Side-chain replacements in a nanobody against the UPF0102 protein DES45_104417

The starting design was a nanobody that sat with all three CDRs and part of its framework against a largely helical face of the UPF0102 protein DES45_104417, from Hyphomicrobiales. All structures here were computed, and every statement about binding comes from a predicted interface score rather than a measurement. Numbering runs sequentially along each chain, not by an antibody scheme.

Target sequence: MRNALERRRATFLRGLGAERVALLFLLMKGYRPLARRYAAAGGEIDLIVMRGDTIAFVEVKARGLMDDALAAITPAKRRRFSRAARAWLSRHPWAATKTWRADAVFVAPRRWPRHLPAAFELEMS

Starting nanobody: QVQLQESGGGLVQPGGSLRLSCAASGSISSILGMGWYRQAPGKQREQVATIFFDGSTDYADSVKGRFTISRDNAKNTVYLQMNSLKPEDTAVYYCNAFVLRSSDDILQSWGQGTQVTVSS

Structure prediction before any mutation:
Amino acid sequence: MRNALERRRATFLRGLGAERVALLFLLMKGYRPLARRYAAAGGEIDLIVMRGDTIAFVEVKARGLMDDALAAITPAKRRRFSRAARAWLSRHPWAATKTWRADAVFVAPRRWPRHLPAAFELEMS
Amino acid sequence: QVQLQESGGGLVQPGGSLRLSCAASGSISSILGMGWYRQAPGKQREQVATIFFDGSTDYADSVKGRFTISRDNAKNTVYLQMNSLKPEDTAVYYCNAFVLRSSDDILQSWGQGTQVTVSS
């Protein structure tokens, strides 16, 4: 059965917001943060992180079911998200040579986070 | 405080195998995840493999299918089984732990490193 360690970890994670849980998970995978809650051009990106040659623009979804969370990343949301990503890239010329990716991180109560790389295509036009 | 001690490095021929060990001691109840990073001369330290407290794992693309991270909770030890080694795997390998502090901050704790050399 669970021990005090498992209870402490579960309590800690419940006390964090979904974005902080997502960031922690990505940090443990070797990503480093570039921005949080970046808003520009009428869109918003929850996290911008980098690992190796990849910059990931991350949408954090706090839903109970993954199918519902995926459906919530609508075409309109993708367009707004992509506008913000382009705005961020325009302000960071060094990033032009990196691989750009739109990721999702799913956070649900009492479940370990799930990271979906390349959850949708960035609209760069 | 968490202390990490690596072992198992050495010299091996291309195609060979090694198993690294990382024993954790101290405030181990605060560990959220453990993993391995490596640093070759003149290069930045890069993530190799991570194992989370729920047992799930993540690997760098360059080692997928060749390296396996695992954990023995009874010994508070994490292992990295490295198979099909290539000269490009030559580096100092560091054990790493993500440790929860009482202030809701996360610290990284690092071992001293163990040399892995893949050469004919």

The binder's Leu32, Phe52, Phe98, Leu100 and Ile106 covered a hydrophobic stretch of the target formed by Phe12, Leu24, Phe25, Leu27 and Met28. Around it, the target's Arg9, Arg20, Lys29 and Arg51 made polar contacts, and its Trp112 lay against CDR2. Each new design was built from the best one so far, the working design, and compared with it.

The first design combined Asp54→Ile and Asp58→Glu in CDR2. Asp54 had rested on the target's Trp112, while Asp58 formed salt bridges with its Lys29 and Arg51. Predicted affinity was essentially unchanged, so neither replacement was kept. In a shifted pose, Ile54 met Arg9, and Glu58 touched Lys29 without either salt bridge. Those ion pairs may have been dispensable, or other changes may have offset their loss.

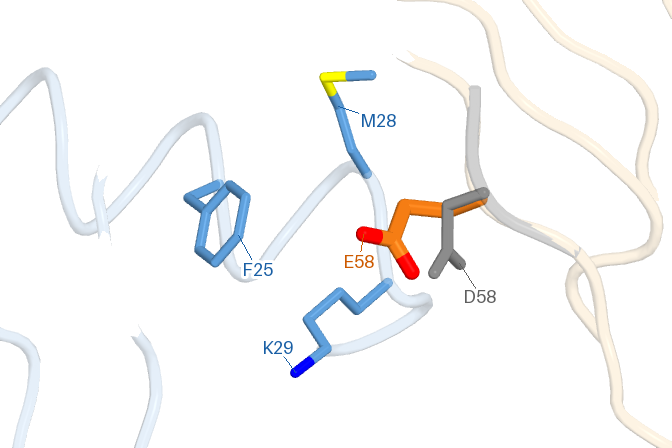
Asp58→Glu, with the old side chain in gray, the new one in orange and the target's Phe25, Met28 and Lys29 in blue. In every panel, a dashed line is a polar contact in that particular model; the text counts only contacts that most of the models share.

Phe52→Ala removed a CDR2 ring that had contacted the target's Phe25, Met28 and Trp112. This design was superior by the score and became the working design. Alanine still reached Met28 and Trp112, and the nanobody resettled, bringing its Leu32 against Leu16 and hydrogen-bonding its Gln47 to the backbone of Met28. Losing the ring probably let the surrounding surface fit more comfortably.

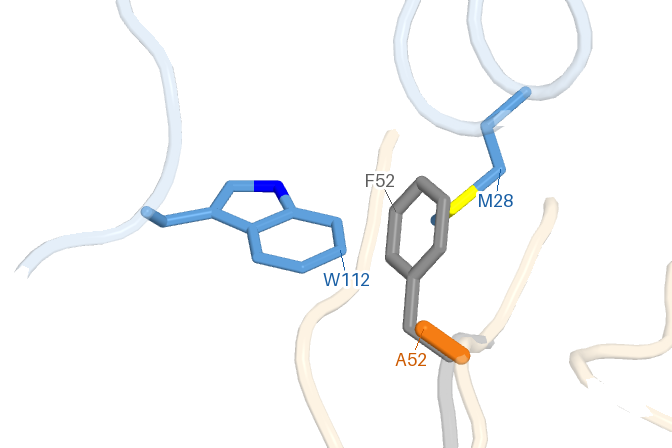
Phe52→Ala beside the target's Met28 and Trp112.

Ala52→Met then put a long, flexible side chain where the methyl group had met the target's Met28 and Trp112. Predicted affinity decreased sharply, and alanine stayed. The complex could not be modelled with confidence. Crowding is conceivable, but phenylalanine had been accommodated here, so size alone cannot be the explanation.

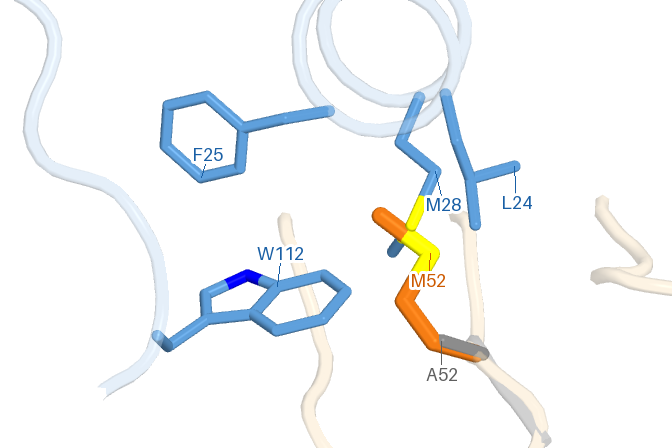
Ala52→Met with the target's Leu24, Phe25, Met28 and Trp112.

Phe98→Val and Asp105→Glu were made together in CDR3. Phe98 had lain across the target's Leu24, Leu27 and Met28, and Asp105 had paired with its Arg36. The design ranked far worse and was dropped. No reliable binding arrangement emerged. Valine may have left the hydrophobic patch poorly covered, but the effects of the two replacements cannot be separated.

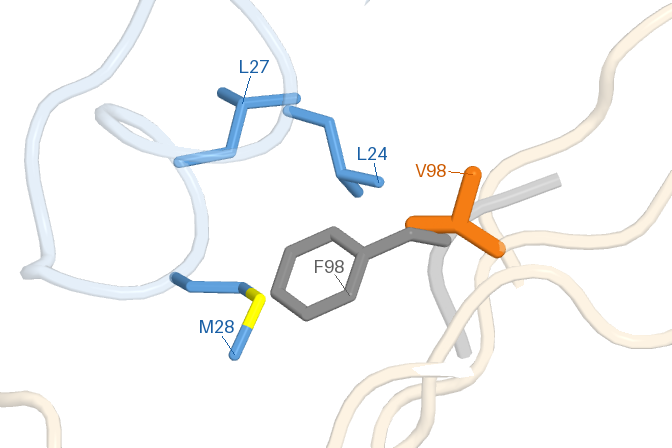
Phe98→Val with the target's Leu24, Leu27 and Met28.

Asp104→Glu lengthened a CDR3 residue that made a salt bridge with the target's Arg20 and a backbone hydrogen bond with its Arg36. The replacement was predicted to diminish binding and was not retained. Glutamate kept the salt bridge, but its backbone bonded to Arg20 instead of Arg36. Preserving the charge was apparently not enough, perhaps because the longer side chain changed how the loop lay.

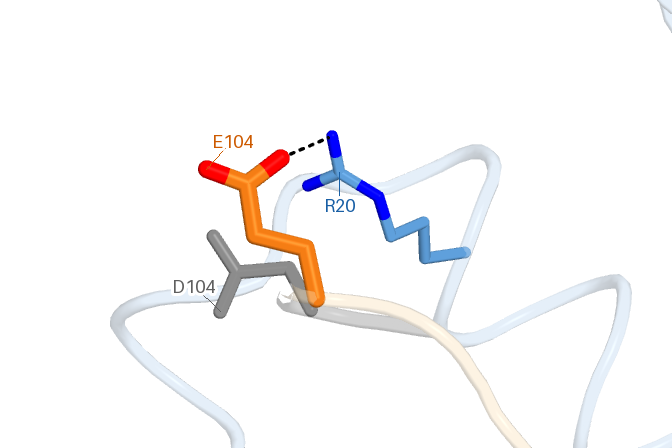
Asp104→Glu next to the target's Arg20.

The next design paired Leu32→Phe in CDR1 with Asp54→Thr in CDR2. In the working design, Leu32 touched the target's Phe12, Leu16 and Leu24, and Asp54 had come to form a salt bridge with its Arg9. Predicted affinity increased, and both replacements were carried forward. The pose moved again, with Phe32 spanning Arg9, Phe12, Leu13 and Leu24, and Thr54 lying on Trp112. Arg9 now hydrogen-bonded to the backbone of the binder's Ile28 and Ile31. The broader ring and the new partners for Arg9 could both have helped, so neither replacement can take sole credit.

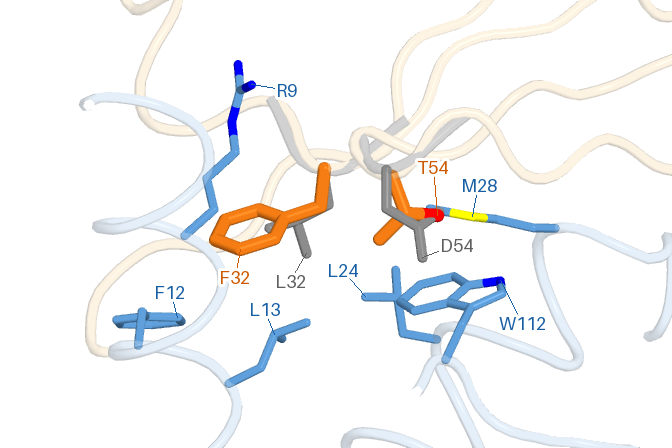
Leu32→Phe and Asp54→Thr among the target's Arg9, Phe12, Leu13, Leu24, Met28 and Trp112.

Phe53→Tyr added a hydroxyl to the CDR2 ring that sat against the target's Arg9, Ala10, Leu13 and Trp112. The ranking hardly moved, and phenylalanine remained. Tyrosine occupied much the same site, touching Glu6 in place of Ala10. Its hydroxyl found no hydrogen-bond partner on the target, which may explain why it added nothing.

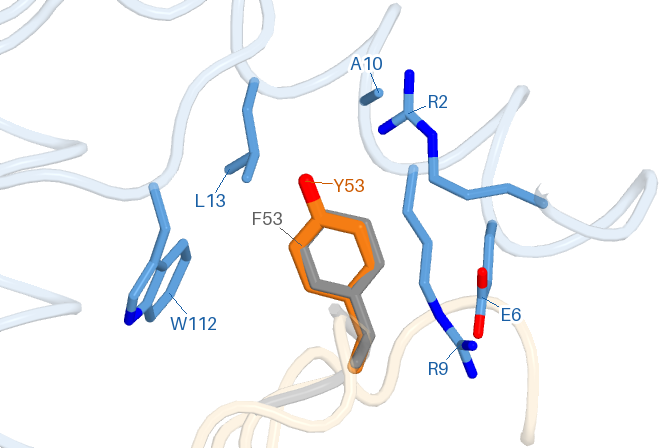
Phe53→Tyr with the target's Glu6, Arg9, Ala10, Leu13 and Trp112.

Asp104→Gly removed a side chain that by now only grazed the target's Arg20. This was expected to enhance affinity, and it joined the working design. Gly104 hydrogen-bonded to Arg20 through its backbone. Glycine allows conformations that other residues find costly, and it plausibly let the loop present its main chain well. Taken with the glutamate result, this suggests that loop geometry mattered more here than charge.

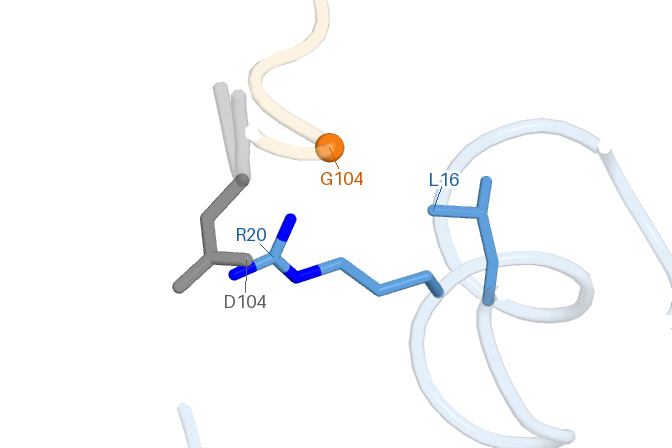
Asp104→Gly near the target's Leu16 and Arg20.

Phe53→Tyr was tried again on this background, where the ring contacted the target's Glu6, Arg9, Ala10 and Leu13. The design was about level by the score and was not adopted. Tyrosine exchanged Ala10 for Trp112, and the two aromatic residues again seemed interchangeable.

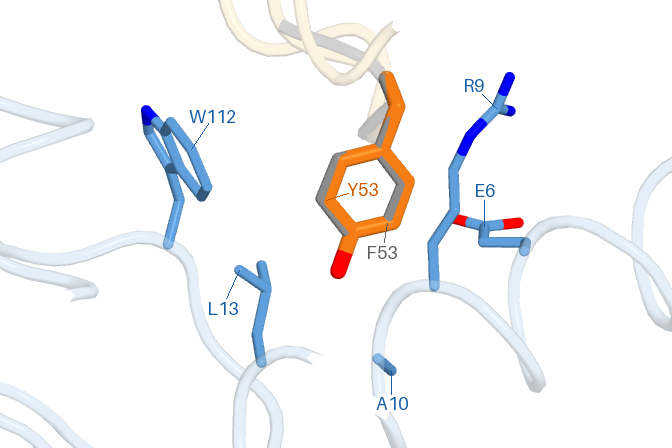
Phe53→Tyr on the Gly104 background, with the target's Glu6, Arg9, Ala10, Leu13 and Trp112.

Gly33→Ile introduced a branched hydrophobic side chain in CDR1, where glycine had only brushed the target's Met28. It ranked worse, so glycine was kept. Ile33 did reach Leu24 and Met28, but the binder's Phe98 lost its contact with Met28. The new side chain may have disturbed existing packing more than it added to it.

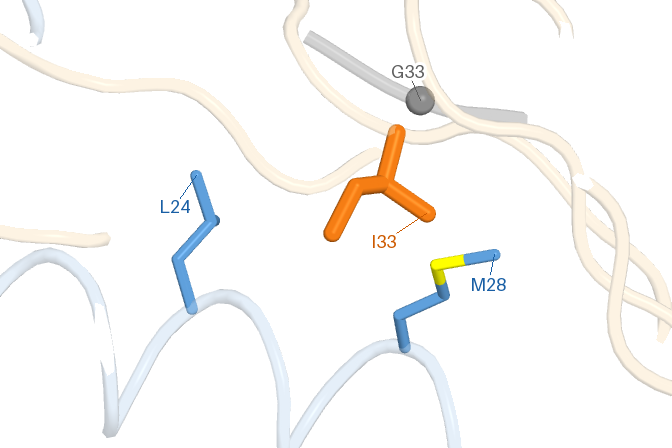
Gly33→Ile beside the target's Leu24 and Met28.

Thr54→Asp restored the original CDR2 residue at a position now in only marginal contact with the target's Trp112. The reversion was expected to reduce affinity greatly, and threonine stayed. Aspartate was just as peripheral and did not recover its salt bridge with Arg9, while the binder's Phe53 took over from Ser56 against Trp112. These small changes do not explain so large a drop, but the result shows that the predictions preferred threonine once Phe32 and Gly104 were present.

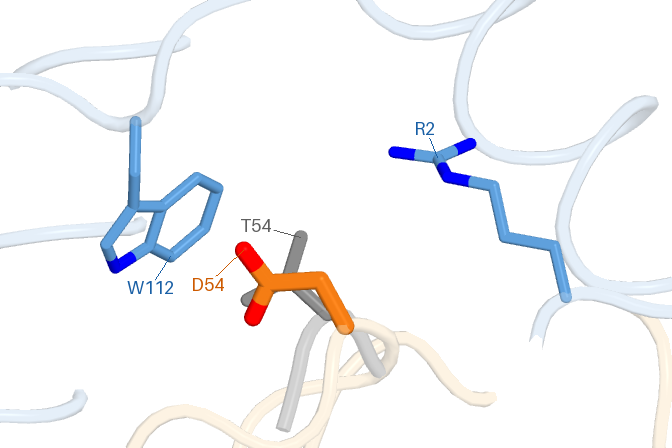
Thr54→Asp with the target's Arg2 and Trp112.

Ile106→Lys placed a charge in CDR3 where isoleucine had nestled against the target's Leu23, Leu24 and Leu27. The design was far inferior by the score and was set aside. Lysine made no lasting contact with the target, and the binder's Leu100 came away from Phe12. The leucines offer nothing to compensate a buried charge, so lysine probably turned away and left them uncovered.

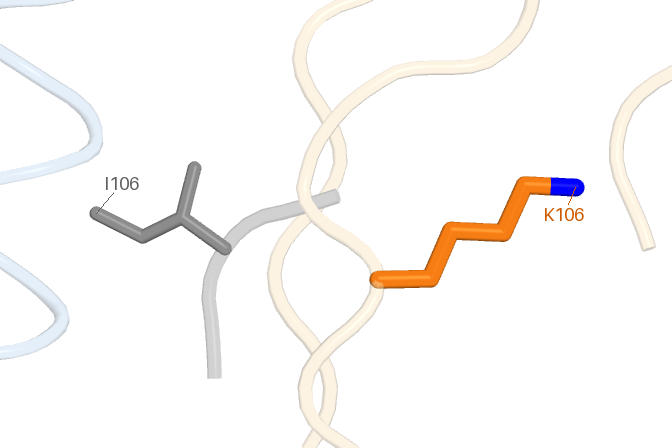
Close-up of Ile106→Lys in the binder.

Gly33→Ser added a small polar side chain at the CDR1 position that skimmed the target's Met28. Predicted affinity decreased steeply, and the working design stood. The modelled placement was too uncertain for its contacts to be interpreted. Since serine is so small, the position may depend on glycine's backbone freedom or on having no side chain at all.

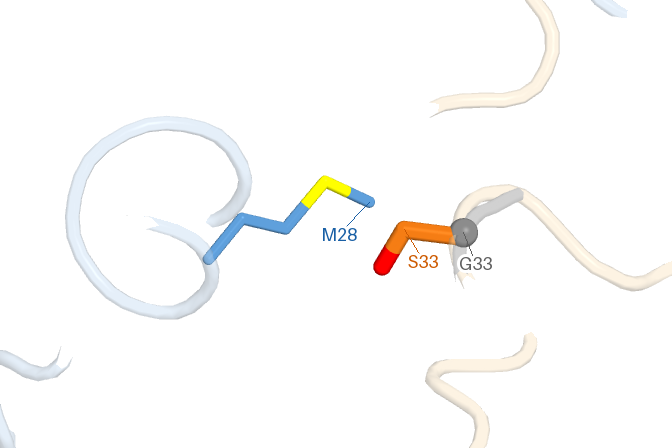
Gly33→Ser with the target's Met28.

Phe53→Val exchanged the ring lying along the target's Glu6, Arg9, Ala10 and Leu13 for a short, branched group. This design ranked much worse and was discarded. Valine reached only Arg9, and the binder also lost the hydrogen bond from Gln47 to Met28 and the contact of Leu100 with Leu24. Given that tyrosine was tolerated, a broad ring seems necessary to cover this stretch of helix.

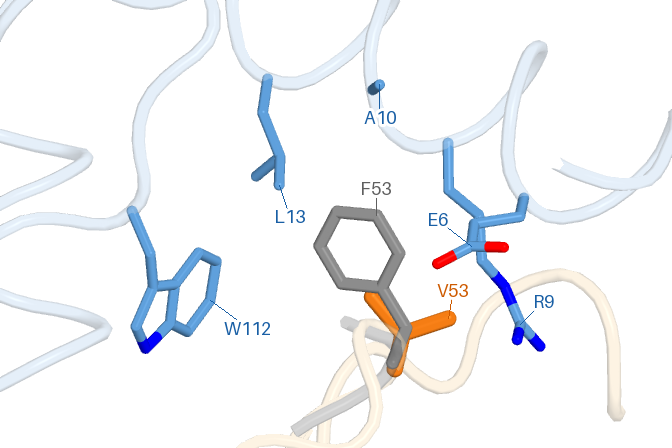
Phe53→Val with the target's Glu6, Arg9, Ala10, Leu13 and Trp112.

Gly33→Thr put a branched polar residue in place of the glycine that lightly touched the target's Met28. It was predicted to diminish binding severely and was not kept. As with serine, no trustworthy pose was obtained. Isoleucine, though larger, had cost less, so the penalty did not follow size. Any side chain may be unwelcome here, and a hydroxyl beside the hydrophobic patch especially so.

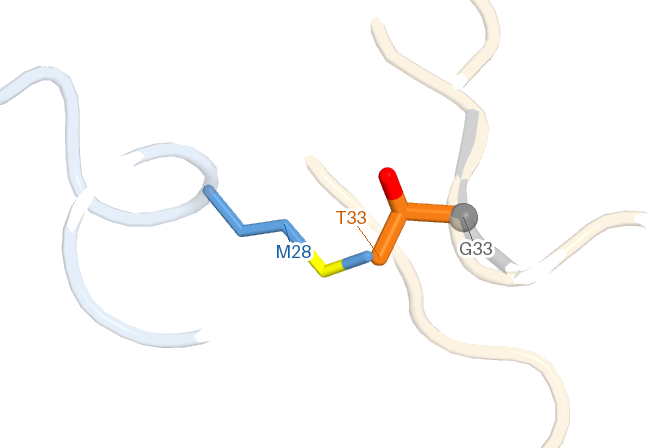
Gly33→Thr with the target's Met28.

The best design overall carried Leu32→Phe, Phe52→Ala, Asp54→Thr and Asp104→Gly. It ranked far better than the start, and its interface was predicted with confidence.

Final nanobody: QVQLQESGGGLVQPGGSLRLSCAASGSISSIFGMGWYRQAPGKQREQVATIAFTGSTDYADSVKGRFTISRDNAKNTVYLQMNSLKPEDTAVYYCNAFVLRSSGDILQSWGQGTQVTVSS

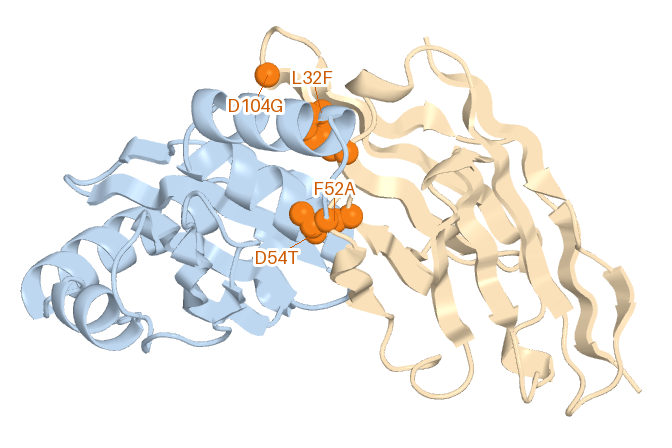
The final complex, with the target in pale blue, the binder in pale orange and the side chains that differ from the start as orange spheres.

The predictions favor a binder that covers the target's helical face with well-fitted nonpolar side chains. That means an aromatic ring at binder position 53 along Glu6, Arg9, Ala10 and Leu13, and a hydrophobic residue such as isoleucine at 106 against Leu23, Leu24 and Leu27. Phe32 on Phe12 and Leu13, Phe98 on Leu27 and Met28, and Leu100 on Phe12 and Leu24 complete the cover, though their individual contributions were not isolated. Between these larger residues, the predictions prefer alanine at 52, glycine at 33 and 104, and threonine over aspartate at 54.

The favored polar contacts involve main-chain atoms: the binder's backbone at 28 and 31 meets Arg9, and at 104 meets Arg20, while its Tyr37, Gln47 and Thr50 bond to the target's backbone at Leu27 and Met28. Although the target is rich in arginine, acidic residues at 54 and 104 were not the preferred answer to it. The predictions also argue against a side chain at 33, methionine at 52, a short residue such as valine at 53, and a charge like lysine's at 106.